# A minibinder against the helical surface of LiaR

One leucine on a helix of the target, the transcriptional regulatory protein LiaR from the PVC group, offers a binder two kinds of grip: a side chain to pack against and a backbone available for hydrogen bonding. The starting design, a 78-residue minibinder, uses both. All structures and binding changes here are computed rather than measured, with each outcome reflecting how a structure prediction model rates the variant's interface.

Target sequence: MDKLIRVMLVEDHPEYREVIDLALRDEVDIQLVSQVGSSERALRILQDRSDFVVPDLVLLDLNLPGKSGLETLPQFRRTCPGLKVIVLSQSNDESDVLRAIQLGASGYLLKSSTVDQIVDAIRTVATGGALLGSGIAKFILSSLQARLPNEELDDALSQREMEILTLLGEGCVKKEIARDLEISVSTVATYIRRIYDKLDVQNAPAAIAKAYRAGIFPLDEGASSHGDGDL

Starting binder sequence: SPPEFYETRFTLNGRNSKTVPLPSLEMVRVLAEELVEVLEEEGIKGIRLLRSPDGRHYDIYYRDLKGRRMHIEVKVLN

Folding the sequences together gives this model.
């Protein structure tokens, strides 16, 4: 016998509440146990230790009058620590999606979602999964790229940094690298510090090991014309 | 002993980072894999995804469209 999923809907728009009610009516494993028009009323119900059925998850509209769903989301989690929250939004604003997840949402849906998408989200989240749109990965990537928009401060290894890392992997010491690249030893040390920061390592053996794991070194592709004259 | 949230840090090239609390290690895996899919949609080829056995660390290595070597680290902090 499948477990019954008890759903609370927090939505002030009566037409949308009817859409959700109709969408869930035919699902034998899902029951809409409460519909409320505000987060404040929803929280009172959850805090009241009456005989009412406690929901397994909440569909929470972000676009409520008064306090937004984002402002109240942490209170749902604090009031019922096991309660799962799926947020509903009029638009796929990536900053709101990321913020909802940071505040503890297990899912994010557009209000334009189909009945099947809403039902699938409820089942996925109720069984301990999470449902995020493909937009969250795009948002994370864009956010990482936008923080330092100056390409001159590019977090990828520069051509010069790659040359130095390659020489480190060949066993060259700083003086040899400085000579080979016609730069000062202090300049080499500065590049090495940048390489370590970019690779999130603290020493040359760790940098070299990470470069091999990632296929960064010439074994995959590179300037094979660099000689090992000392060997 | 599973935490309520996994503090997950996404880092580009060892400098630019974003930390997101995620509800499960499954979500960490899903987002790491979706990052690869987003890069593929942008036309990036030859992406390498490295996964730790415990599901708490992912490394994504690729060349961007300008040929620059790129690294995204996904790391659970707690």

That leucine is Leu144. The binder's Phe10, Leu12 and Asn16 gather around it, and Asn16 also hydrogen-bonds to its backbone. The binder's second strand continues past target Leu98 and Gln102, while its first helix lies along target Leu132, Ile136, Ala137 and Lys138. Each step mutates the baseline, the best binder up to that point.

## The second strand, from target Leu98 to Leu144

Step 1, p.Val20Tyr, is predicted to bind more tightly than the start. Valine on the second strand rests against target Leu98, and tyrosine keeps that contact while reaching Ile140. The pose shifts: binder Lys18 meets target Ser143 and Leu144, binder Leu31 reaches Ile140, and binder Leu39 leaves Leu141. Bridging two hydrophobic patches plausibly explains the gain, and Tyr20 enters the baseline.

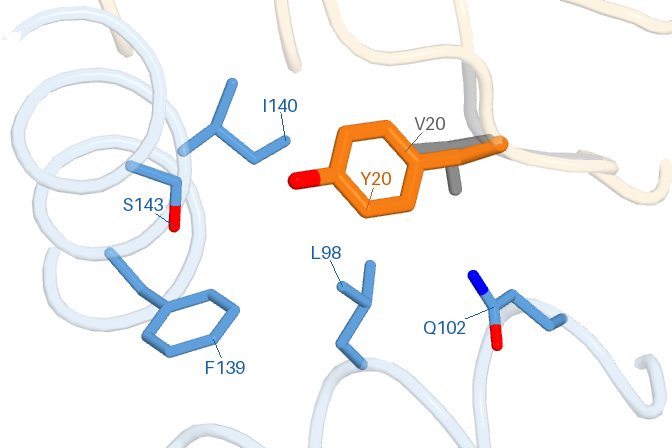
The p.Val20Tyr site, with the old side chain in gray, the new one in orange, and target Leu98, Gln102, Phe139, Ile140 and Ser143 in blue. The close-ups each come from a single predicted structure, whose polar contacts are dashed; the description keeps to bonds found in a majority of the models.

Step 2, p.Tyr20Ile, ranks about level with the baseline. Although the pose moves again, isoleucine touches target Leu98 and Ile140 just as tyrosine does. This suggests that spanning the pair with nonpolar surface matters more than having a ring or a hydroxyl. Tyr20 stays.

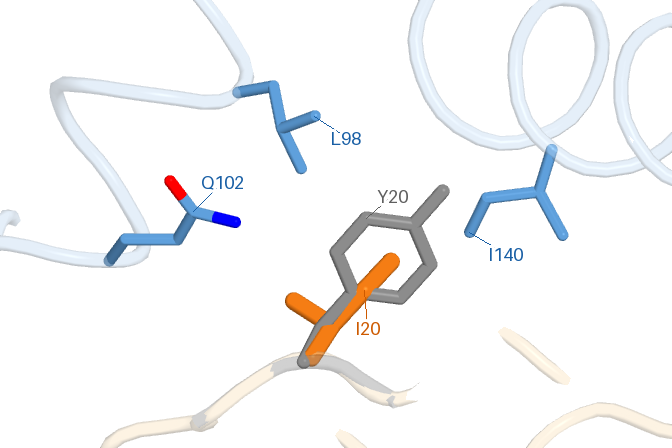
The mutation p.Tyr20Ile beside target Leu98, Gln102 and Ile140.

Step 3, p.Lys18Met, leaves the prediction essentially unchanged. Both side chains extend from the second strand to lie against target Ser143 and Leu144. Methionine resembles the hydrocarbon stem of lysine, so the charged tip probably adds little here. The baseline keeps Lys18.

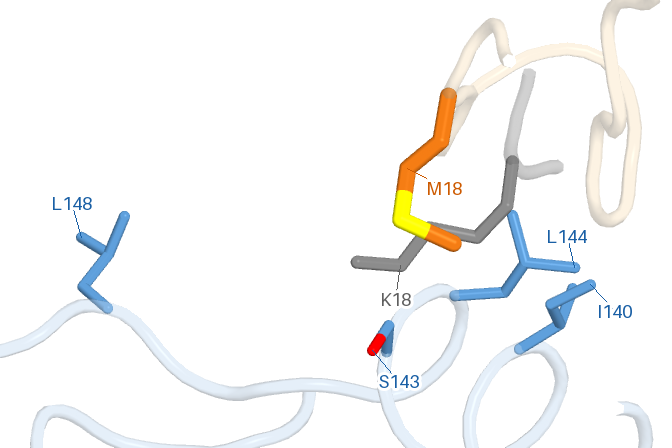
The p.Lys18Met site with target Ile140, Ser143, Leu144 and Leu148.

## The first helix and the loops

Step 4, p.Glu42Gly, scores about the same as the baseline. The glutamate, on the first helix, only grazes target Leu141, and glycine makes no lasting contact. The pose shifts, but there seems to be little interaction to lose. The mutation is not kept.

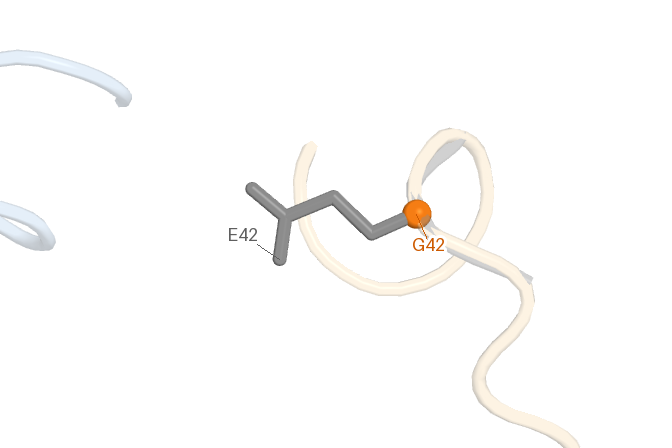
The p.Glu42Gly site, with no target residue near enough to be drawn.

In step 5, p.Lys66Ser comes out even in the prediction. Neither lysine nor serine at this loop position holds a consistent contact with the target, which fits the indifference to size and charge. Lys66 remains.

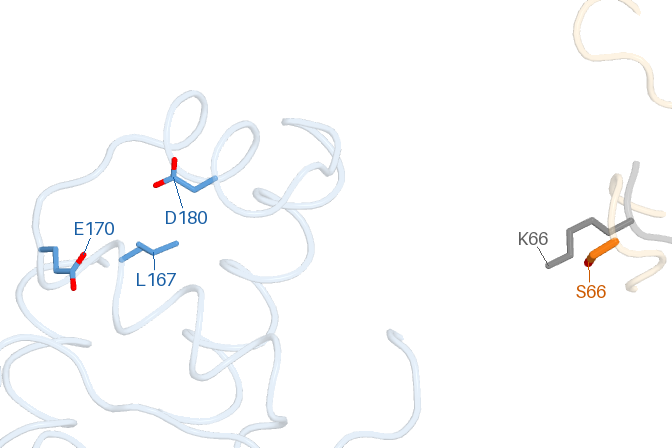
The mutation p.Lys66Ser with target Leu167, Glu170 and Asp180.

Step 6, p.Phe5Leu, ranks neither higher nor lower. In the baseline, this loop phenylalanine leans on target Gln102 and Leu103, whereas the smaller leucine merely brushes Gln102. In the shifted pose, binder Leu12 picks up target Leu148, which may compensate, or the ring may simply contribute little. Phe5 is retained.

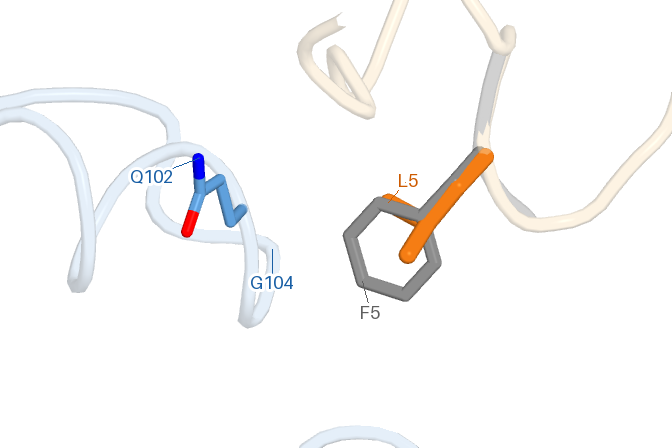
A view of p.Phe5Leu with target Gln102 and Gly104.

## The second strand, from target Gln102 to Arg147

Step 7, p.Pro21Arg, comes out ahead in the prediction. Proline sits against target Gln102, while arginine hydrogen-bonds to that residue through its own backbone. Proline has no amide hydrogen to donate, so replacing it plausibly frees the strand to make this bond. As the pose adjusts, binder Tyr20 also reaches Gln102, and the backbone of binder Glu4 bonds to target Arg77. Arg21 joins Tyr20 in the baseline.

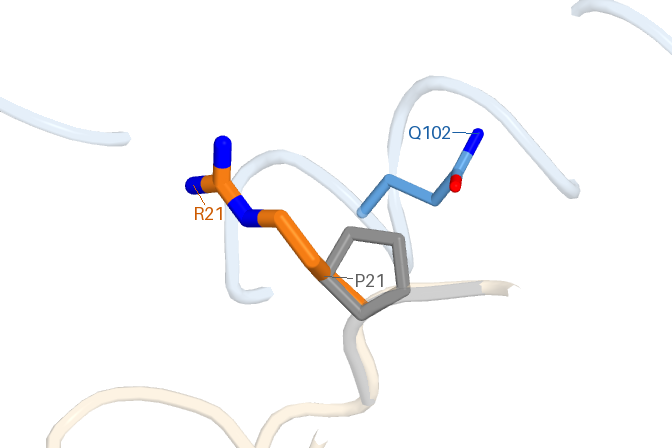
The p.Pro21Arg site next to target Gln102.

Step 8, p.Lys18Ile, is predicted to bind about as tightly as the new baseline. Isoleucine takes over the lysine's contacts with target Ser143 and Leu144. Together with the methionine result, this suggests that several shapes of hydrocarbon serve equally well. Lys18 stays.

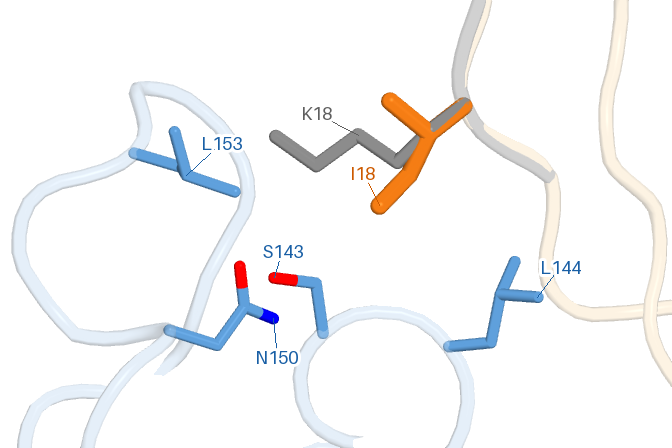
The mutation p.Lys18Ile among target Ser143, Leu144, Asn150 and Leu153.

With p.Asn16Gln, step 9 holds level in the ranking. Asparagine bonds to the backbone of target Leu144 and rests on Leu148. Glutamine, one methylene longer, only skims Leu144 in a shifted pose. The contacts do not explain why that loss goes unpenalized. The baseline retains Asn16.

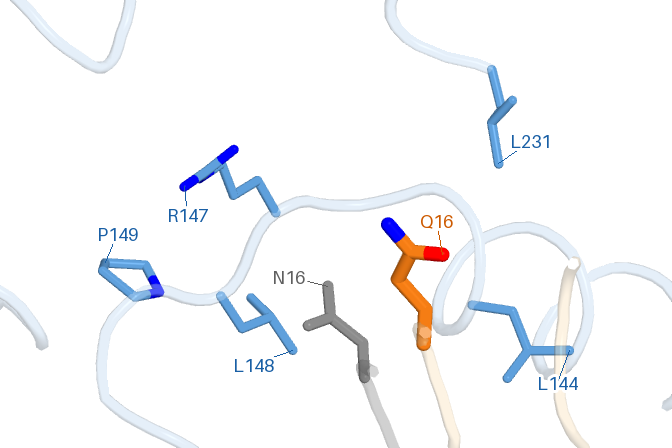
The p.Asn16Gln site with target Leu144, Arg147, Leu148 and Pro149.

Step 10, p.Ser17Glu, makes no clear difference to the prediction. Serine has only glancing contact with target Leu144, and glutamate adds an equally faint touch on Arg147. Opposite charges come near each other without forming a steady salt bridge, and the mutation is set aside.

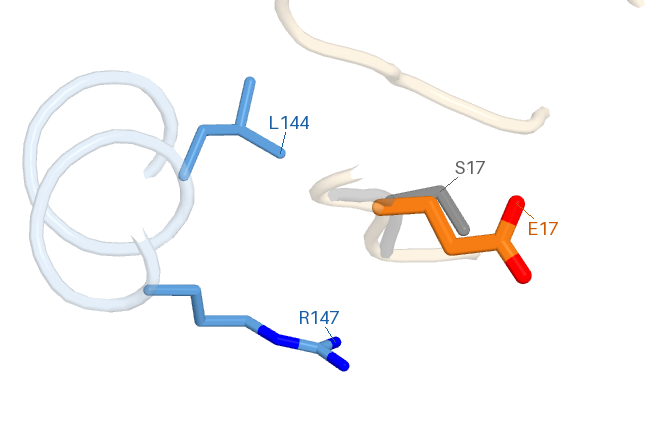
A view of p.Ser17Glu with target Leu144 and Arg147.

## The first helix and its neighbors on the binding face

Step 11, p.Leu31Asp, scores far below the baseline. Leucine on the first helix nestles among target Leu132, Ile136 and Ile140. With aspartate, the model cannot place the binder reliably, so there are no new contacts to interpret. The likely cause is the cost of stripping water from a carboxylate to set it against nonpolar side chains, on top of the lost leucine packing. Leu31 is kept.

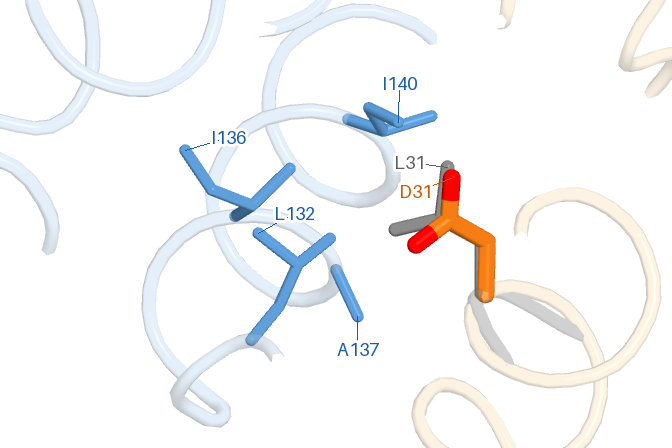
The p.Leu31Asp site with target Leu132, Ile136, Ala137 and Ile140.

Step 12, p.Asn16Ser/p.Glu34Gln, ranks higher than the baseline. On the second strand, serine preserves the hydrogen bond to the backbone of target Leu144 and the contact with Leu148, and adds Arg147. On the first helix, Glu34 only brushes target Leu132, Gly133, Ser134 and Ala137, whereas glutamine bonds to the Leu132 backbone and lies against Ser134. An amide can donate a hydrogen bond to a backbone carbonyl, which a carboxylate cannot. Binder Leu35 meanwhile loses target Leu141. Neither mutation is tested alone, so the gain belongs to the pair, and both are carried forward.

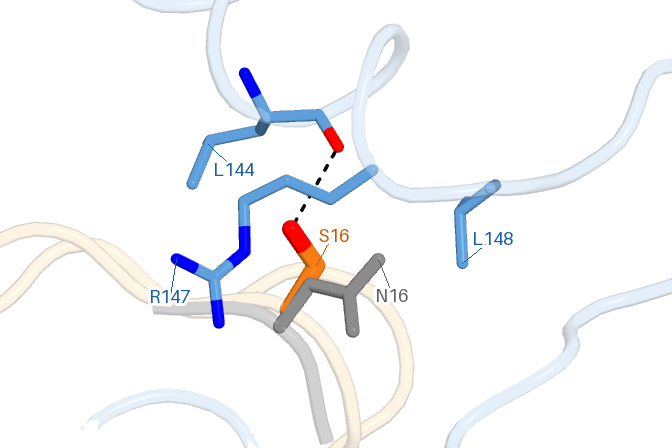
The p.Asn16Ser half of the pair, with target Leu144, Arg147 and Leu148.

Step 13, p.Pro23Lys/p.Glu41Phe, is predicted to bind more weakly. The loop proline fits against target Ile101 and Gly104, and lysine gives up that fit while bringing a positive charge near target Arg77. On the helix, Glu41 has only marginal contact with target Lys138, and phenylalanine finds no stable partner. Binder Glu4 loses its bond to Arg77 and binder Gln34 leaves Ser134, although binder Val30 gains Leu132. Repulsion and lost packing are plausible causes, but the two mutations cannot be judged separately. Neither is kept.

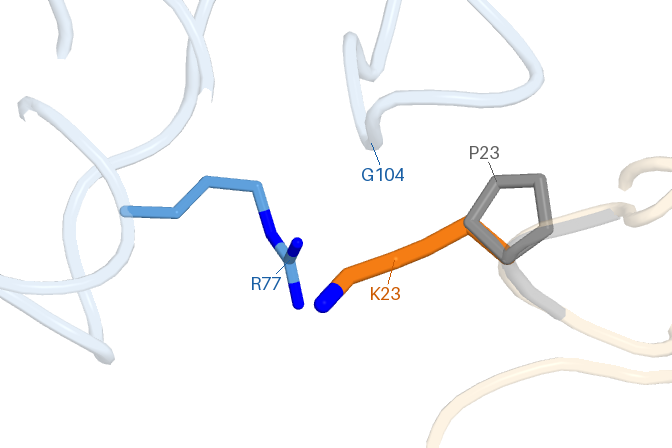
The p.Pro23Lys half of the pair, with target Arg77 and Gly104.

## Along the second strand and the loop after the first helix

Step 14, p.Arg15Val, scores on a par with the baseline. Arginine on the second strand hydrogen-bonds to the backbone of target Leu153, while valine only grazes Leu148 and Pro149. That bond to a target loop appears dispensable, perhaps because water can readily replace it. Arg15 remains.

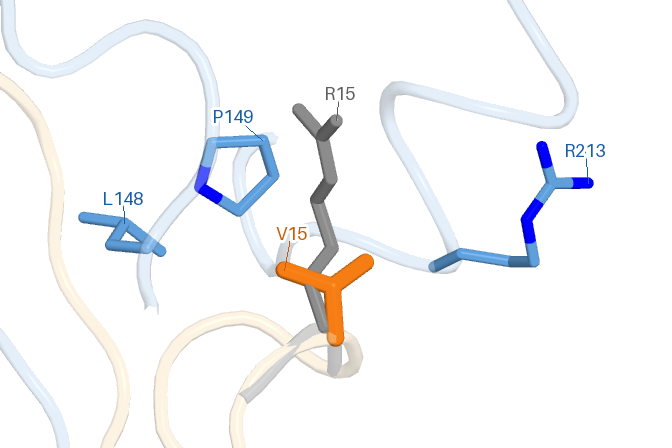
The mutation p.Arg15Val with target Leu148, Pro149 and Arg213.

In step 15, p.Tyr20Arg comes out behind in the prediction. Tyrosine lies across target Leu98, Gln102 and Ile140, but arginine makes only light contact with Leu98, Phe139, Ile140 and Ser143. Along the same strand, binder Ser16 loses its bond to Leu144 and its contact with Leu148, and binder Lys18 leaves Leu144, though binder Leu35 on the helix regains Leu141. Length alone seems insufficient: tyrosine and isoleucine offer nonpolar bulk that a flexible, charged side chain does not. Tyr20 stays.

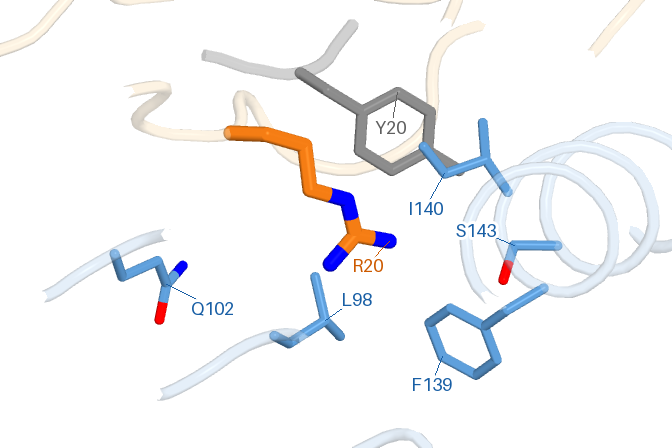
The p.Tyr20Arg site with target Leu98, Gln102, Phe139, Ile140 and Ser143.

Step 16, p.Gly46Asn, leaves the ranking much as it is. Neither residue engages the target steadily from this loop, and asparagine can often adopt the backbone angles that glycine takes in turns. The baseline keeps Gly46.

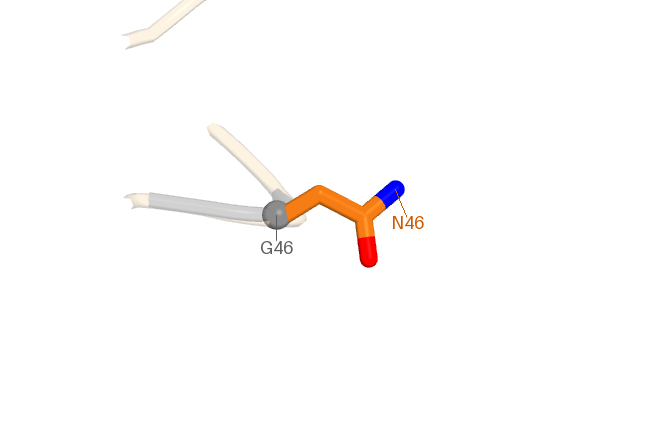
The p.Gly46Asn site, with no target residue within drawing distance.

Step 17, p.Arg21Gln, ranks alongside the baseline. Glutamine makes the same hydrogen bond from its backbone to target Gln102. This supports the inference that the gain in step 7 comes from removing proline and needs no positive charge. Arg21 is retained.

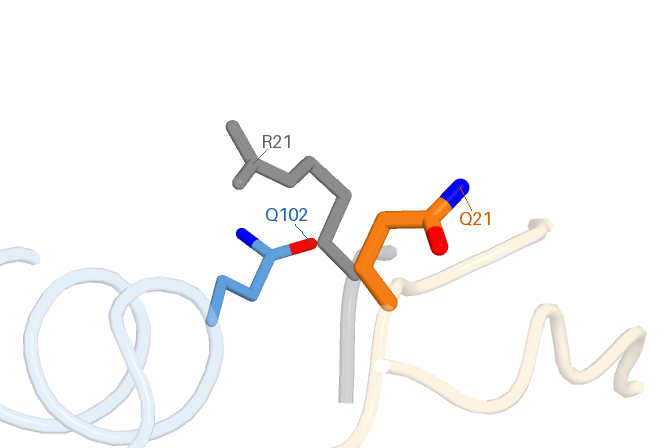
The mutation p.Arg21Gln beside target Gln102.

## The whole interface

The best design overall is the baseline from step 12, carrying p.Asn16Ser/p.Val20Tyr/p.Pro21Arg/p.Glu34Gln. It ranks far higher than the start, and its interface is predicted with confidence.

Final binder sequence: SPPEFYETRFTLNGRSSKTYRLPSLEMVRVLAEQLVEVLEEEGIKGIRLLRSPDGRHYDIYYRDLKGRRMHIEVKVLN

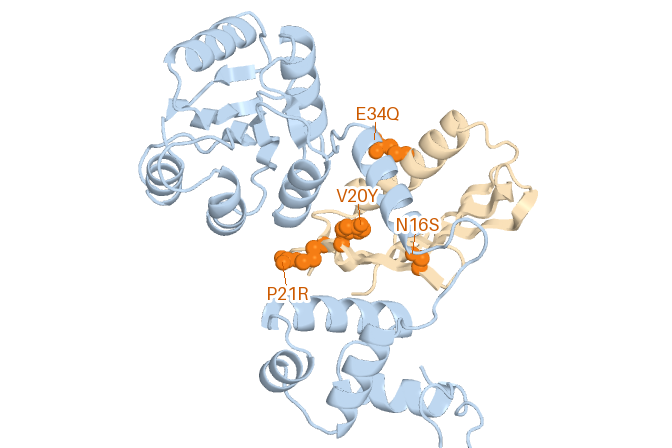
The final complex, with the target in pale blue, the binder in pale orange and the side chains that differ from the start as orange spheres.

The predictions favor a hydrophobic center around target Ile140. Binder position 31 suits a nonpolar residue such as leucine, set among target Leu132, Ile136 and Ile140. Position 20 suits one that spans target Leu98 and Ile140, as tyrosine and isoleucine do. Binder Phe10, Leu12, Met27, Leu35 and Val38 extend this surface in the model, although no step tests them.

Around that center, the predictions favor hydrogen bonds involving backbone atoms. Position 21 does better with arginine or glutamine, whose backbone can bond to target Gln102, than with proline. Binder Ser16 and Gln34 are favored as a pair, their neutral polar side chains reaching the backbones of target Leu144 and Leu132. Position 18 accepts lysine, methionine or isoleucine, and positions 5, 15, 17, 42, 46 and 66 tolerate the substitutions tried.

The predictions argue most strongly against aspartate at binder position 31, and also against arginine at 20 and the combination of Lys23 with Phe41. On this surface of LiaR, they favor keeping charge out of the hydrophobic center and placing neutral hydrogen-bonding groups at its edges.